Fitting a nanobody to a DUF2513 protein

A tyrosine on one of the target's strands is the landmark of this site, a broad aromatic ring against which the nanobody rests its framework. Nearby, the nanobody's CDR3 loop runs along another strand toward helices bearing both acidic and hydrophobic side chains. The target is a DUF2513 domain-containing protein from Bacillaceae.

Target sequence: MSMERDMELIRDLLIEFKGYQAGSSVTADDEKEDYHIYLLLEAGLIEAEIRNYMGGSRSFDNLHITTAGHDFIDAAKNETVWKKTKDVLKQKGVEISGVPIGVLKELLKTKMKEYIGLQ

Starting nanobody: QVQLQESGGGLVQAGGSLRLSCAASGSDIRPDIMGWYRQAPGKQRELVAHSTLGGTPTYADSVKGRFTISRDNAKNTVYLQMNSLKPEDTAVYYCNARIRVRDGLALLYWGQGTQVTVSS

Folding the sequences together gives this model.
């Protein structure tokens, strides 16, 4: 269970990190939070350097949001766009956490275009 | 943006004492944890001691009884009194500040480090 993707948490973490000063270092005490920060790094939505400490803890140093991360945030932070994106997936019987991030990014882009009147 | 500056390092004979200081500046944010880590060449950075707001300090087993951490919250300054120093205490000592942004997530700030060398 702790290894499952939670796309609501992905979205929320990215939005939160946008409010941090670029180059900040972050650490999570919660295993789920730590895993999702790693997922952001793996997906190329953030850049950071992982620092490991004796005792098994780690931090994510020199954290920056990438261009892809900013694009994701810009669409995903819009509650209407986010809801419509989830609705389309639900209509297809697909959980949002089961969708590749690249596909989710393109769907968010499409729903954002519809939202601002570009079809 | 919190900046940390360590001072008080140097060369000392085994059995001697040093007092390290670290002041946090540049923000009115009050760190929930301030402390000291150290790193010897070729080793991972390890916790030496940390102090919470109002809580009991935590120490690495290797320094218990010899090192004392104290904190002046009004100055956002943490101190490490190091007594009965041993050659194995030789390392770069880093000040650290942890600022909780919410439950389970924190920002970390590090000083640039101060060298402590304990000679036989």
């Amino acid at each position: 269970m702790s290894m499952e993707r939670d796309m609501e948490l992905i979205r929320d973490l990215l939005i939160e990190f946008k409010g941090y000063q670029a180059g900040s270092s972050v650490t999570a005490d919660d295993e789920k939070e730590d895993y999702h920060i790693y997922l952001l790094l793996e997906a190329g939505l953030i850049e950071a350097e992982i620092r490991n400490y004796m005792g098994g803890s780690r931090s994510f140093d020199n954290l920056h949001i990438t261009t892809a991360g900013h694009d994701f945030i810009d669409a995903a932070k819009n509650e209407t766009v986010w809801k419509k994106t989830k609705d389309v997936l639900k209509q297809k019987g697909v959980e949002i956490s089961g969708v590749p991030i690249g596909v989710l990014k393109e769907l968010l882009k499409t729903k954002m275009k519809e939202y601002i009147g570009l079809q | 943006q919190v900046q940390l500056q360590e001072s008080g390092g140097g060369l000392v004979q085994a059995g001697g004492s040093l007092r390290l200081s670290c002041a946090a500046s540049g923000s009115d944010i009050r760190p929930d944890i301030m402390g000291w880590y150290r790193q010897a060449p070729g080793k991972q950075r390890e916790l030496v001691a940390h102090s919470t707001l109002g809580g009991t300090p935590t120490y690495a087993d290797s320094v218990k009884g010899r090192f004392t951490i104290s904190r002046d919250n009004a100055k956002n300054t943490v101190y490490l009194q190091m007594n009965s120093l041993k050659p194995e205490d030789t390392a770069v000592y880093y000040c650290n500040a942890r600022i909780r942004v919410r439950d389970g997530l924190a920002l970390l700030y590090w000083g640039q480090g101060t060298q402590v060398t304990v000679s036989s």

All structures and binding effects here are predicted by computer, and none is measured in a lab. Residues are numbered sequentially along each chain, without an antibody numbering scheme.

That tyrosine is the target's Y53, and it meets the binder's Y37 and W110. In CDR3, G104, A106 and L108 make backbone hydrogen bonds with the target's D29, T27 and S25, while R98 and R102 pair with acidic groups. Every edit is to the binder, and each trial is compared with the working design, the best so far.

The first trial, P57T/D103L, ranks higher and becomes the working design. Position 57, in CDR2, has no lasting target contact before or after. In CDR3, L103 grazes the target's E33 where the aspartate touched nothing, while R102 loses its salt bridge to the target's E16. Removing a negative charge near an acidic surface may help, but the two edits share the credit.

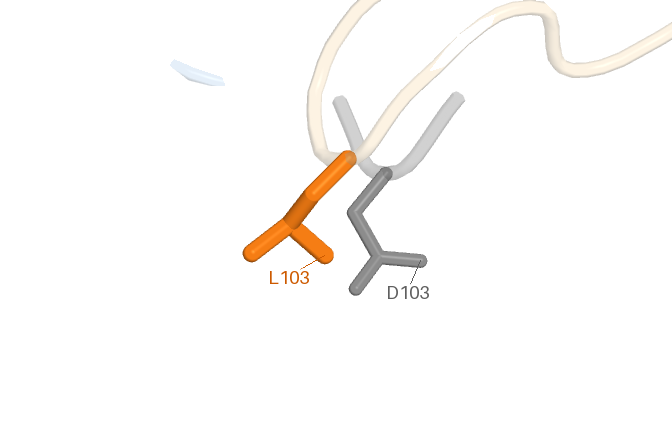
D103L, with no target residue near enough to draw; close-ups show the old side chain in gray, the new in orange and target residues in blue. Dashes in these pictures mark polar contacts in a single prediction; the discussion ignores those that don't recur across predictions.

L105S/L108H ranks far lower. The leucines lie against the target, L105 on A28 and L108 on S25 and T27, and with polar replacements no reliable binding pose emerges. Lost hydrophobic packing is a plausible cause, at either position or both.

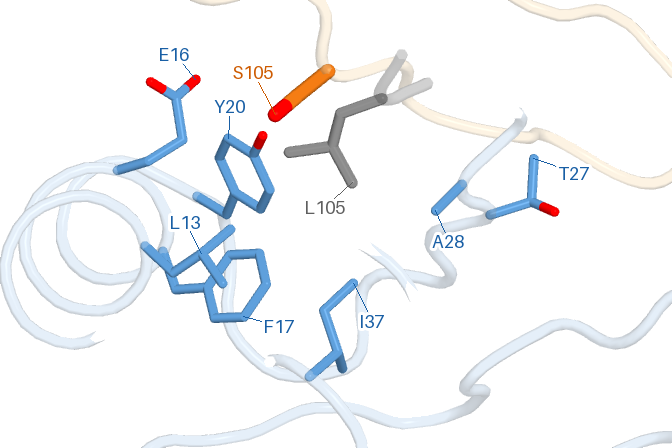
L105S laid onto the earlier pose, near target residues including L13, F17 and A28.

With L107Q, the design ranks lower. Leucine leans on the target's Y20, whereas glutamine finds no stable partner. An aromatic face probably suits a hydrocarbon neighbor better than an amide that is well satisfied in water.

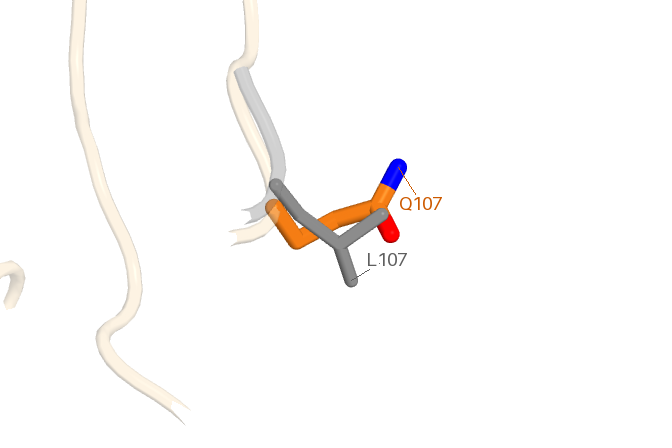
L107Q, with the old binder laid onto the new pose and no target residue in range.

Next comes L105F/L108K, which ranks much lower. The leucines that cover the target's A28, S25 and T27 give way to a large ring and a positive charge, and the complex can no longer be placed with confidence. Either bulk or charge could be responsible.

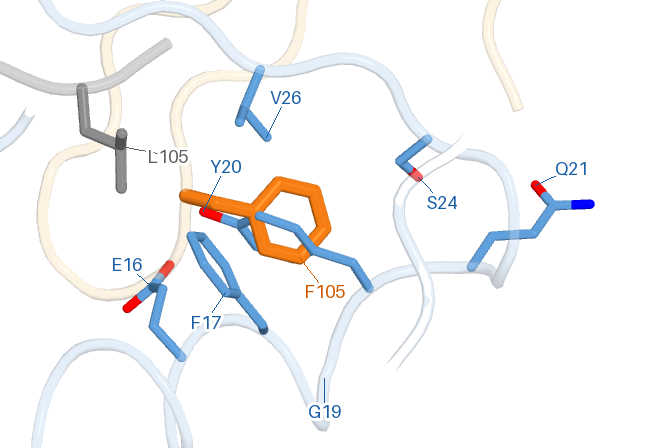
L105F laid onto the earlier pose, near the target's E16, F17, Y20 and V26.

L105Y/L107E falls far down the ranking. The leucines' contacts with the target's A28 and Y20 disappear, neither new residue settles on the target, and the nanobody takes a different pose. These side chains may help hold the loop in place.

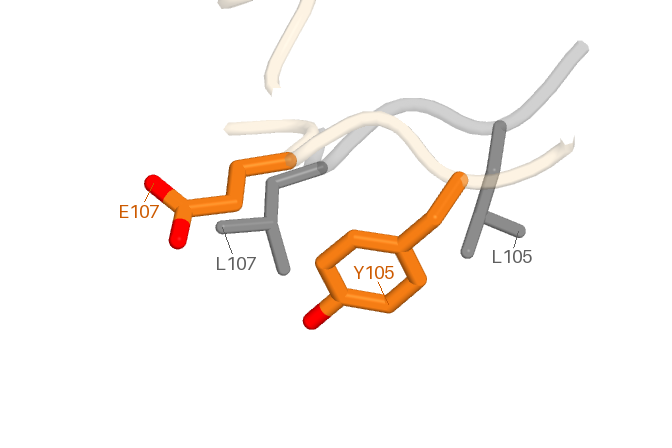
L105Y/L107E, with the old binder laid onto the new pose and no target residue in range.

For I29L/L103G, the rank is far lower. The binder's I29, in CDR1, has no regular target contact, and L103 only brushes the target's E33, yet the variant has no dependable pose. Such sparse contacts do not explain the size of the drop.

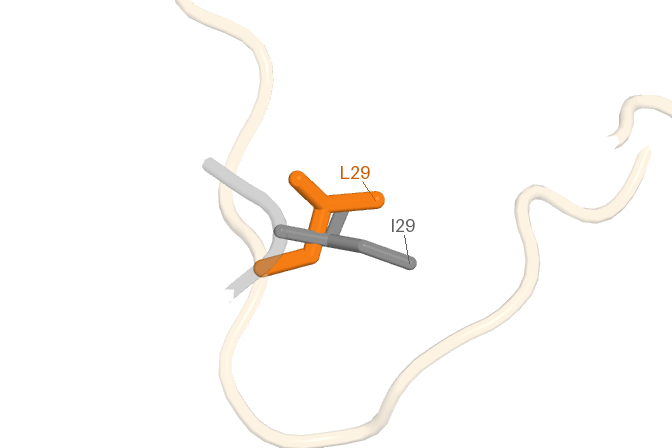
I29L laid onto the earlier pose, with no target residue close enough to draw.

The pair A106H/L108E ranks lower. Both positions keep their backbone bonds to the target strand. E108 preserves the leucine's packing and adds hydrogen bonds to the target's Y53 and S59, but it also sits near the target's D61, another negative charge. The binder's R98 trades its salt bridge with the target's D29 for contact with T27. Poorer electrostatics may outweigh the new bonds, though the histidine's share is unknown.

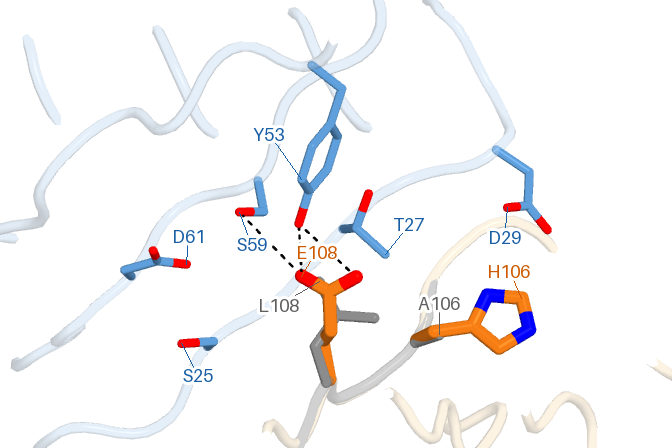
A106H/L108E beside the target's S25, T27, Y53, S59 and D61.

T57P/L103G ranks far below the working design. It restores the original proline, away from the interface, and removes the side chain that skims the target's E33. Again no trustworthy pose forms. Both trials containing L103G end this way, hinting that glycine leaves the loop too flexible, although neither tests it alone.

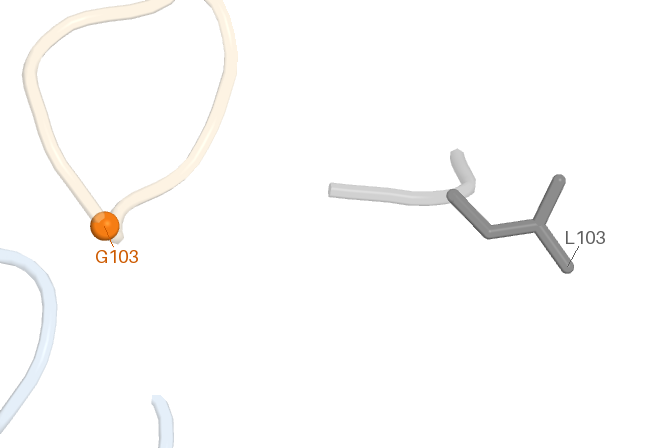
L103G laid onto the earlier pose, with no target residue in range.

On its own, L107S ranks lower. Serine loses the leucine's contact with the target's Y20, and the pose changes. Together with the glutamine result, this suggests that position 107 needs a nonpolar side chain long enough to reach the ring.

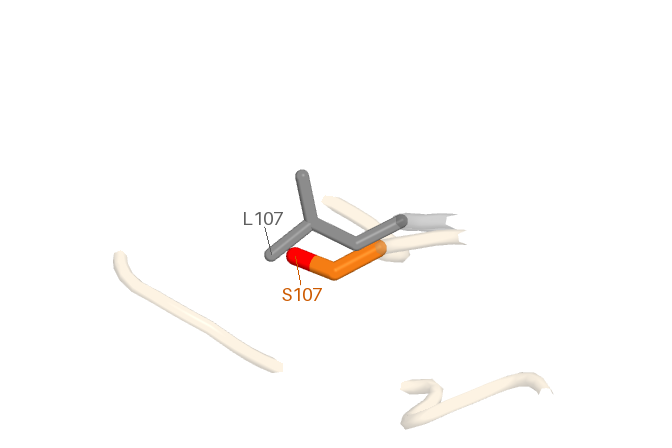
L107S, with the old binder laid onto the new pose and no target residue in range.

A much lower rank follows R98P/L105K. The edits remove a salt bridge to the target's D29 and put a charge where leucine meets the target's A28, leaving no clear pose. Proline could also distort the base of CDR3, so the cause stays open.

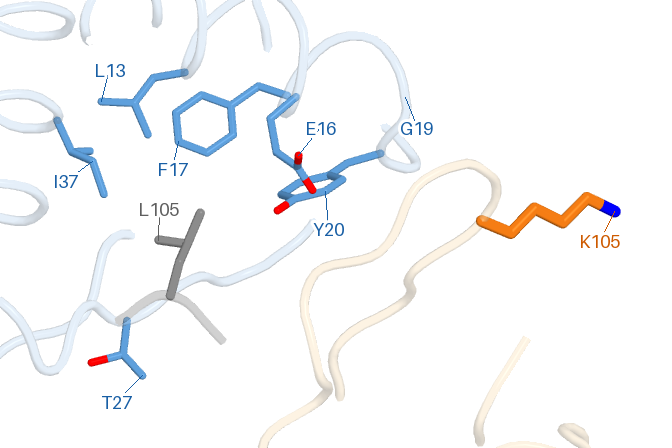
L105K laid onto the earlier pose, near target residues including L13, E16, F17 and I37.

A106T ranks higher and is carried forward in the working design. Threonine keeps the backbone bond to the target's T27 and adds side-chain packing against it. Its branched shape also favors an extended backbone, which may suit this strand pairing. Around it, L103 gains contact with the target's D12, and R102 switches its salt bridge from the target's E33 to E16. R98 lets go of the target's D29 and V101 eases off the target's Y20, evidently at an affordable cost.

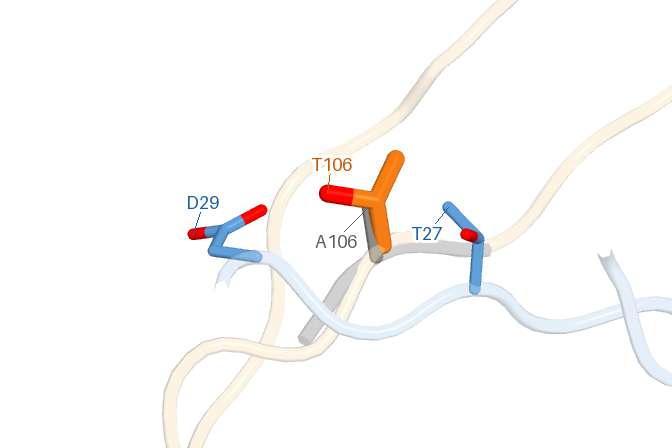
A106T beside the target's T27 and D29.

Now comes G104T, and it ranks lower. The backbone bond to the target's D29 survives, and threonine adds contact with the target's D30 and a hydrogen bond to E33. R102 also regains the target's E33. But neighboring L103 comes away from the target's D12 and L13, and the framework's Q44 leaves the target's M54. Glycine may permit a turn that seats the rest of the loop better.

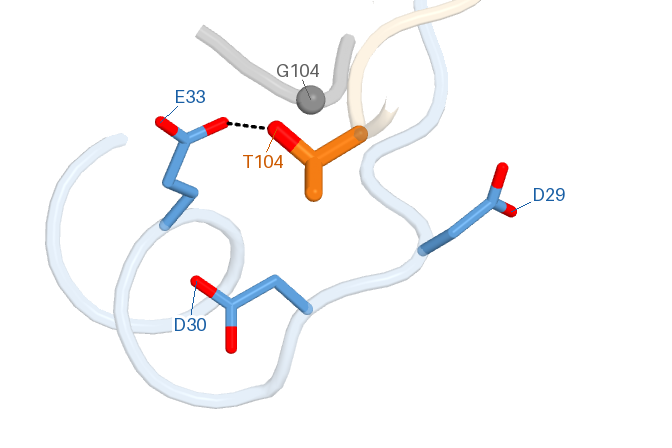
G104T beside the target's D29, D30 and E33.

V101G/L107Y ranks far lower. Position 101 only skims the target before and after. Tyrosine keeps the leucine's contacts with the target's Y20 and V26, adding F17 and a hydrogen bond to E16. Farther off, however, the binder's Y37 and Q44 lose the target's Y53, and R45 loses a backbone bond to the target's M54. A bulkier or looser loop may pull the framework away.

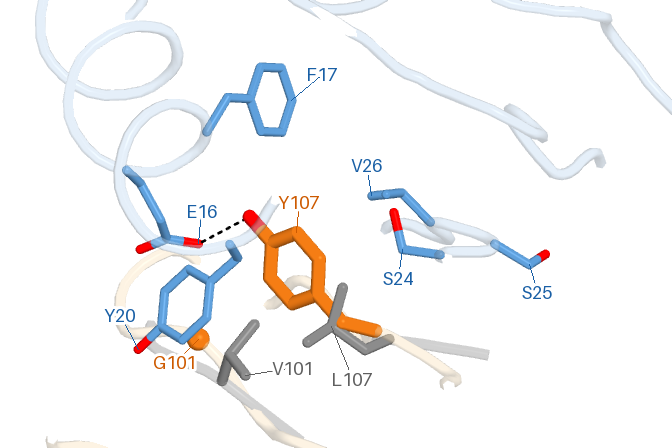
V101G/L107Y with the target's E16, F17, Y20 and V26.

Tried alone, L105Y lands far lower in the ranking. In the working design, leucine nestles among the target's L13, F17, V26 and A28. Tyrosine keeps L13 and A28 but turns toward the target's I37 and E33, hydrogen bonding to the latter's backbone. The pose shifts, and L103 loses the target's L13. This hydrophobic pocket seems to fit leucine better than a long ring with a polar tip.

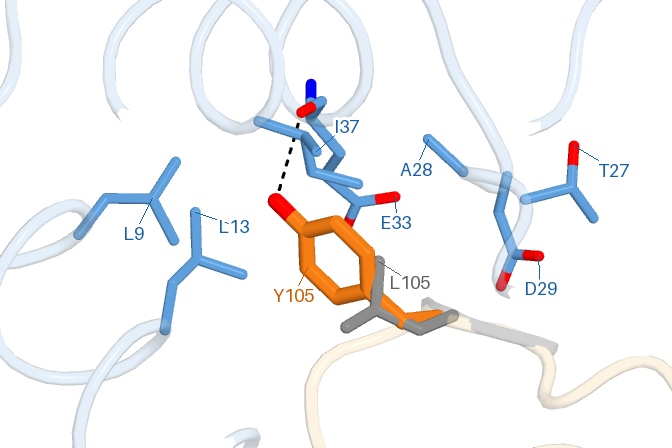
L105Y among the target's L13, A28, E33 and I37.

T106N ranks about the same, so threonine stays. Asparagine retains both the backbone bond and the packing at the target's T27. It adds a hydrogen bond to the target's D29, while L107 loses the target's V26. The position appears to accept either modest polar side chain.

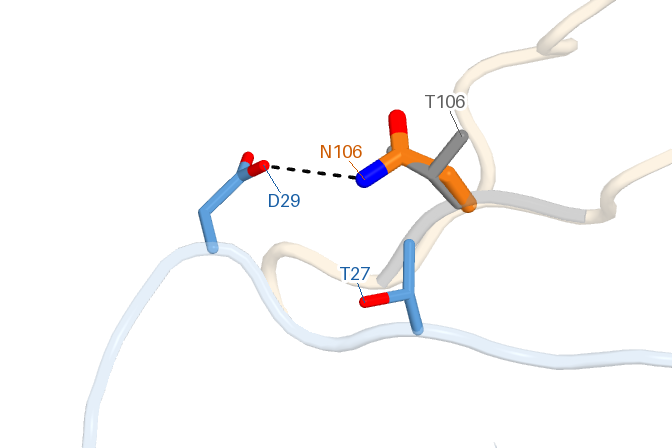
T106N beside the target's T27 and D29.

With R30I/L108E, the rank is far lower. The binder's position 30, in CDR1, stays clear of the target. E108 keeps its backbone bond and forms a salt bridge with the target's R51, but gives up the leucine's packing on S25 and T27. The framework also loses contacts with the target's Y53 and M54. Both designs with E108 gain polar contacts yet rank lower, though each carries another edit.

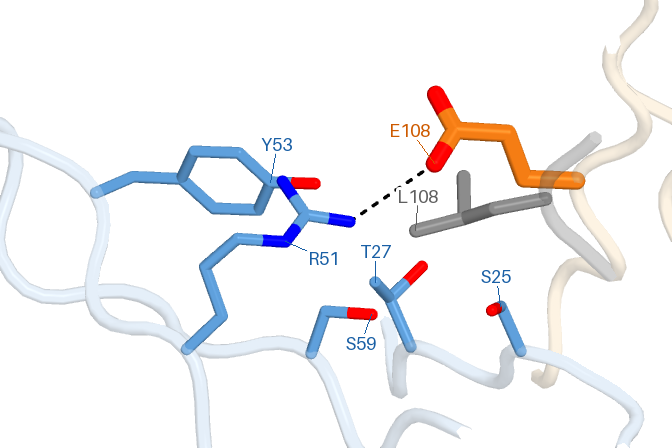
L108E with the target's S25, T27, R51 and Y53.

L103P ranks lower. Leucine lies across the target's D12, L13 and E16, and proline holds none of them. L105 also slips from the target's L13 and F17. The rigid ring probably both shortens the loop's reach and reshapes it.

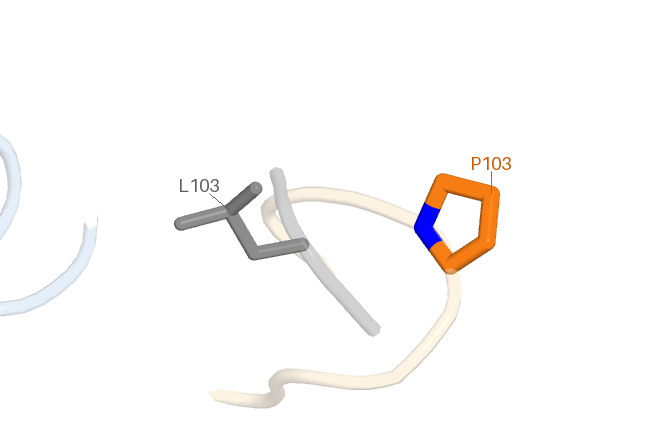
L103P, with the old binder laid onto the new pose and no target residue in range.

The best design overall is P57T/D103L/A106T. It ranks far higher than the start, and its interface is predicted with confidence.

Final nanobody: QVQLQESGGGLVQAGGSLRLSCAASGSDIRPDIMGWYRQAPGKQRELVAHSTLGGTTTYADSVKGRFTISRDNAKNTVYLQMNSLKPEDTAVYYCNARIRVRLGLTLLYWGQGTQVTVSS

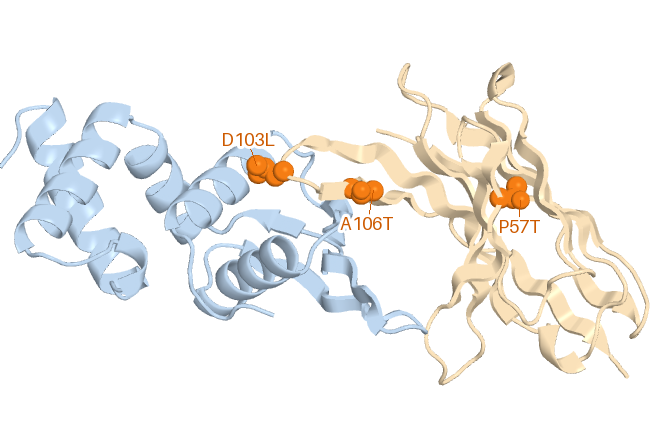
The final complex, with the target pale blue, the binder pale orange and side chains that differ from the start as orange spheres.

For this target, the predictions favor a CDR3 that pairs its backbone with the target's S25, T27 and D29 and presents leucines along the way. L105 fills the pocket formed by the target's L13, F17, V26 and A28, L107 covers its Y20 and V26, and L103 rests on its helix near L13. Leucine at 108 is also the safer choice, on less direct evidence. Glycine suits binder position 104, threonine or asparagine suits 106, and R102 supplies a positive charge opposite the target's E16. The framework anchors the other end, with Y37, Q44, R45, E46 and W110 around the target's Y53 and M54.

The predictions disfavor tyrosine at 105, polar side chains at 107, threonine at 104 and proline at 103, and they advise caution with glycine at 103 or charge at 108. An extra hydrogen bond or salt bridge is not expected to improve binding when it comes at the price of the leucine packing or the framework's hold on the target's Y53.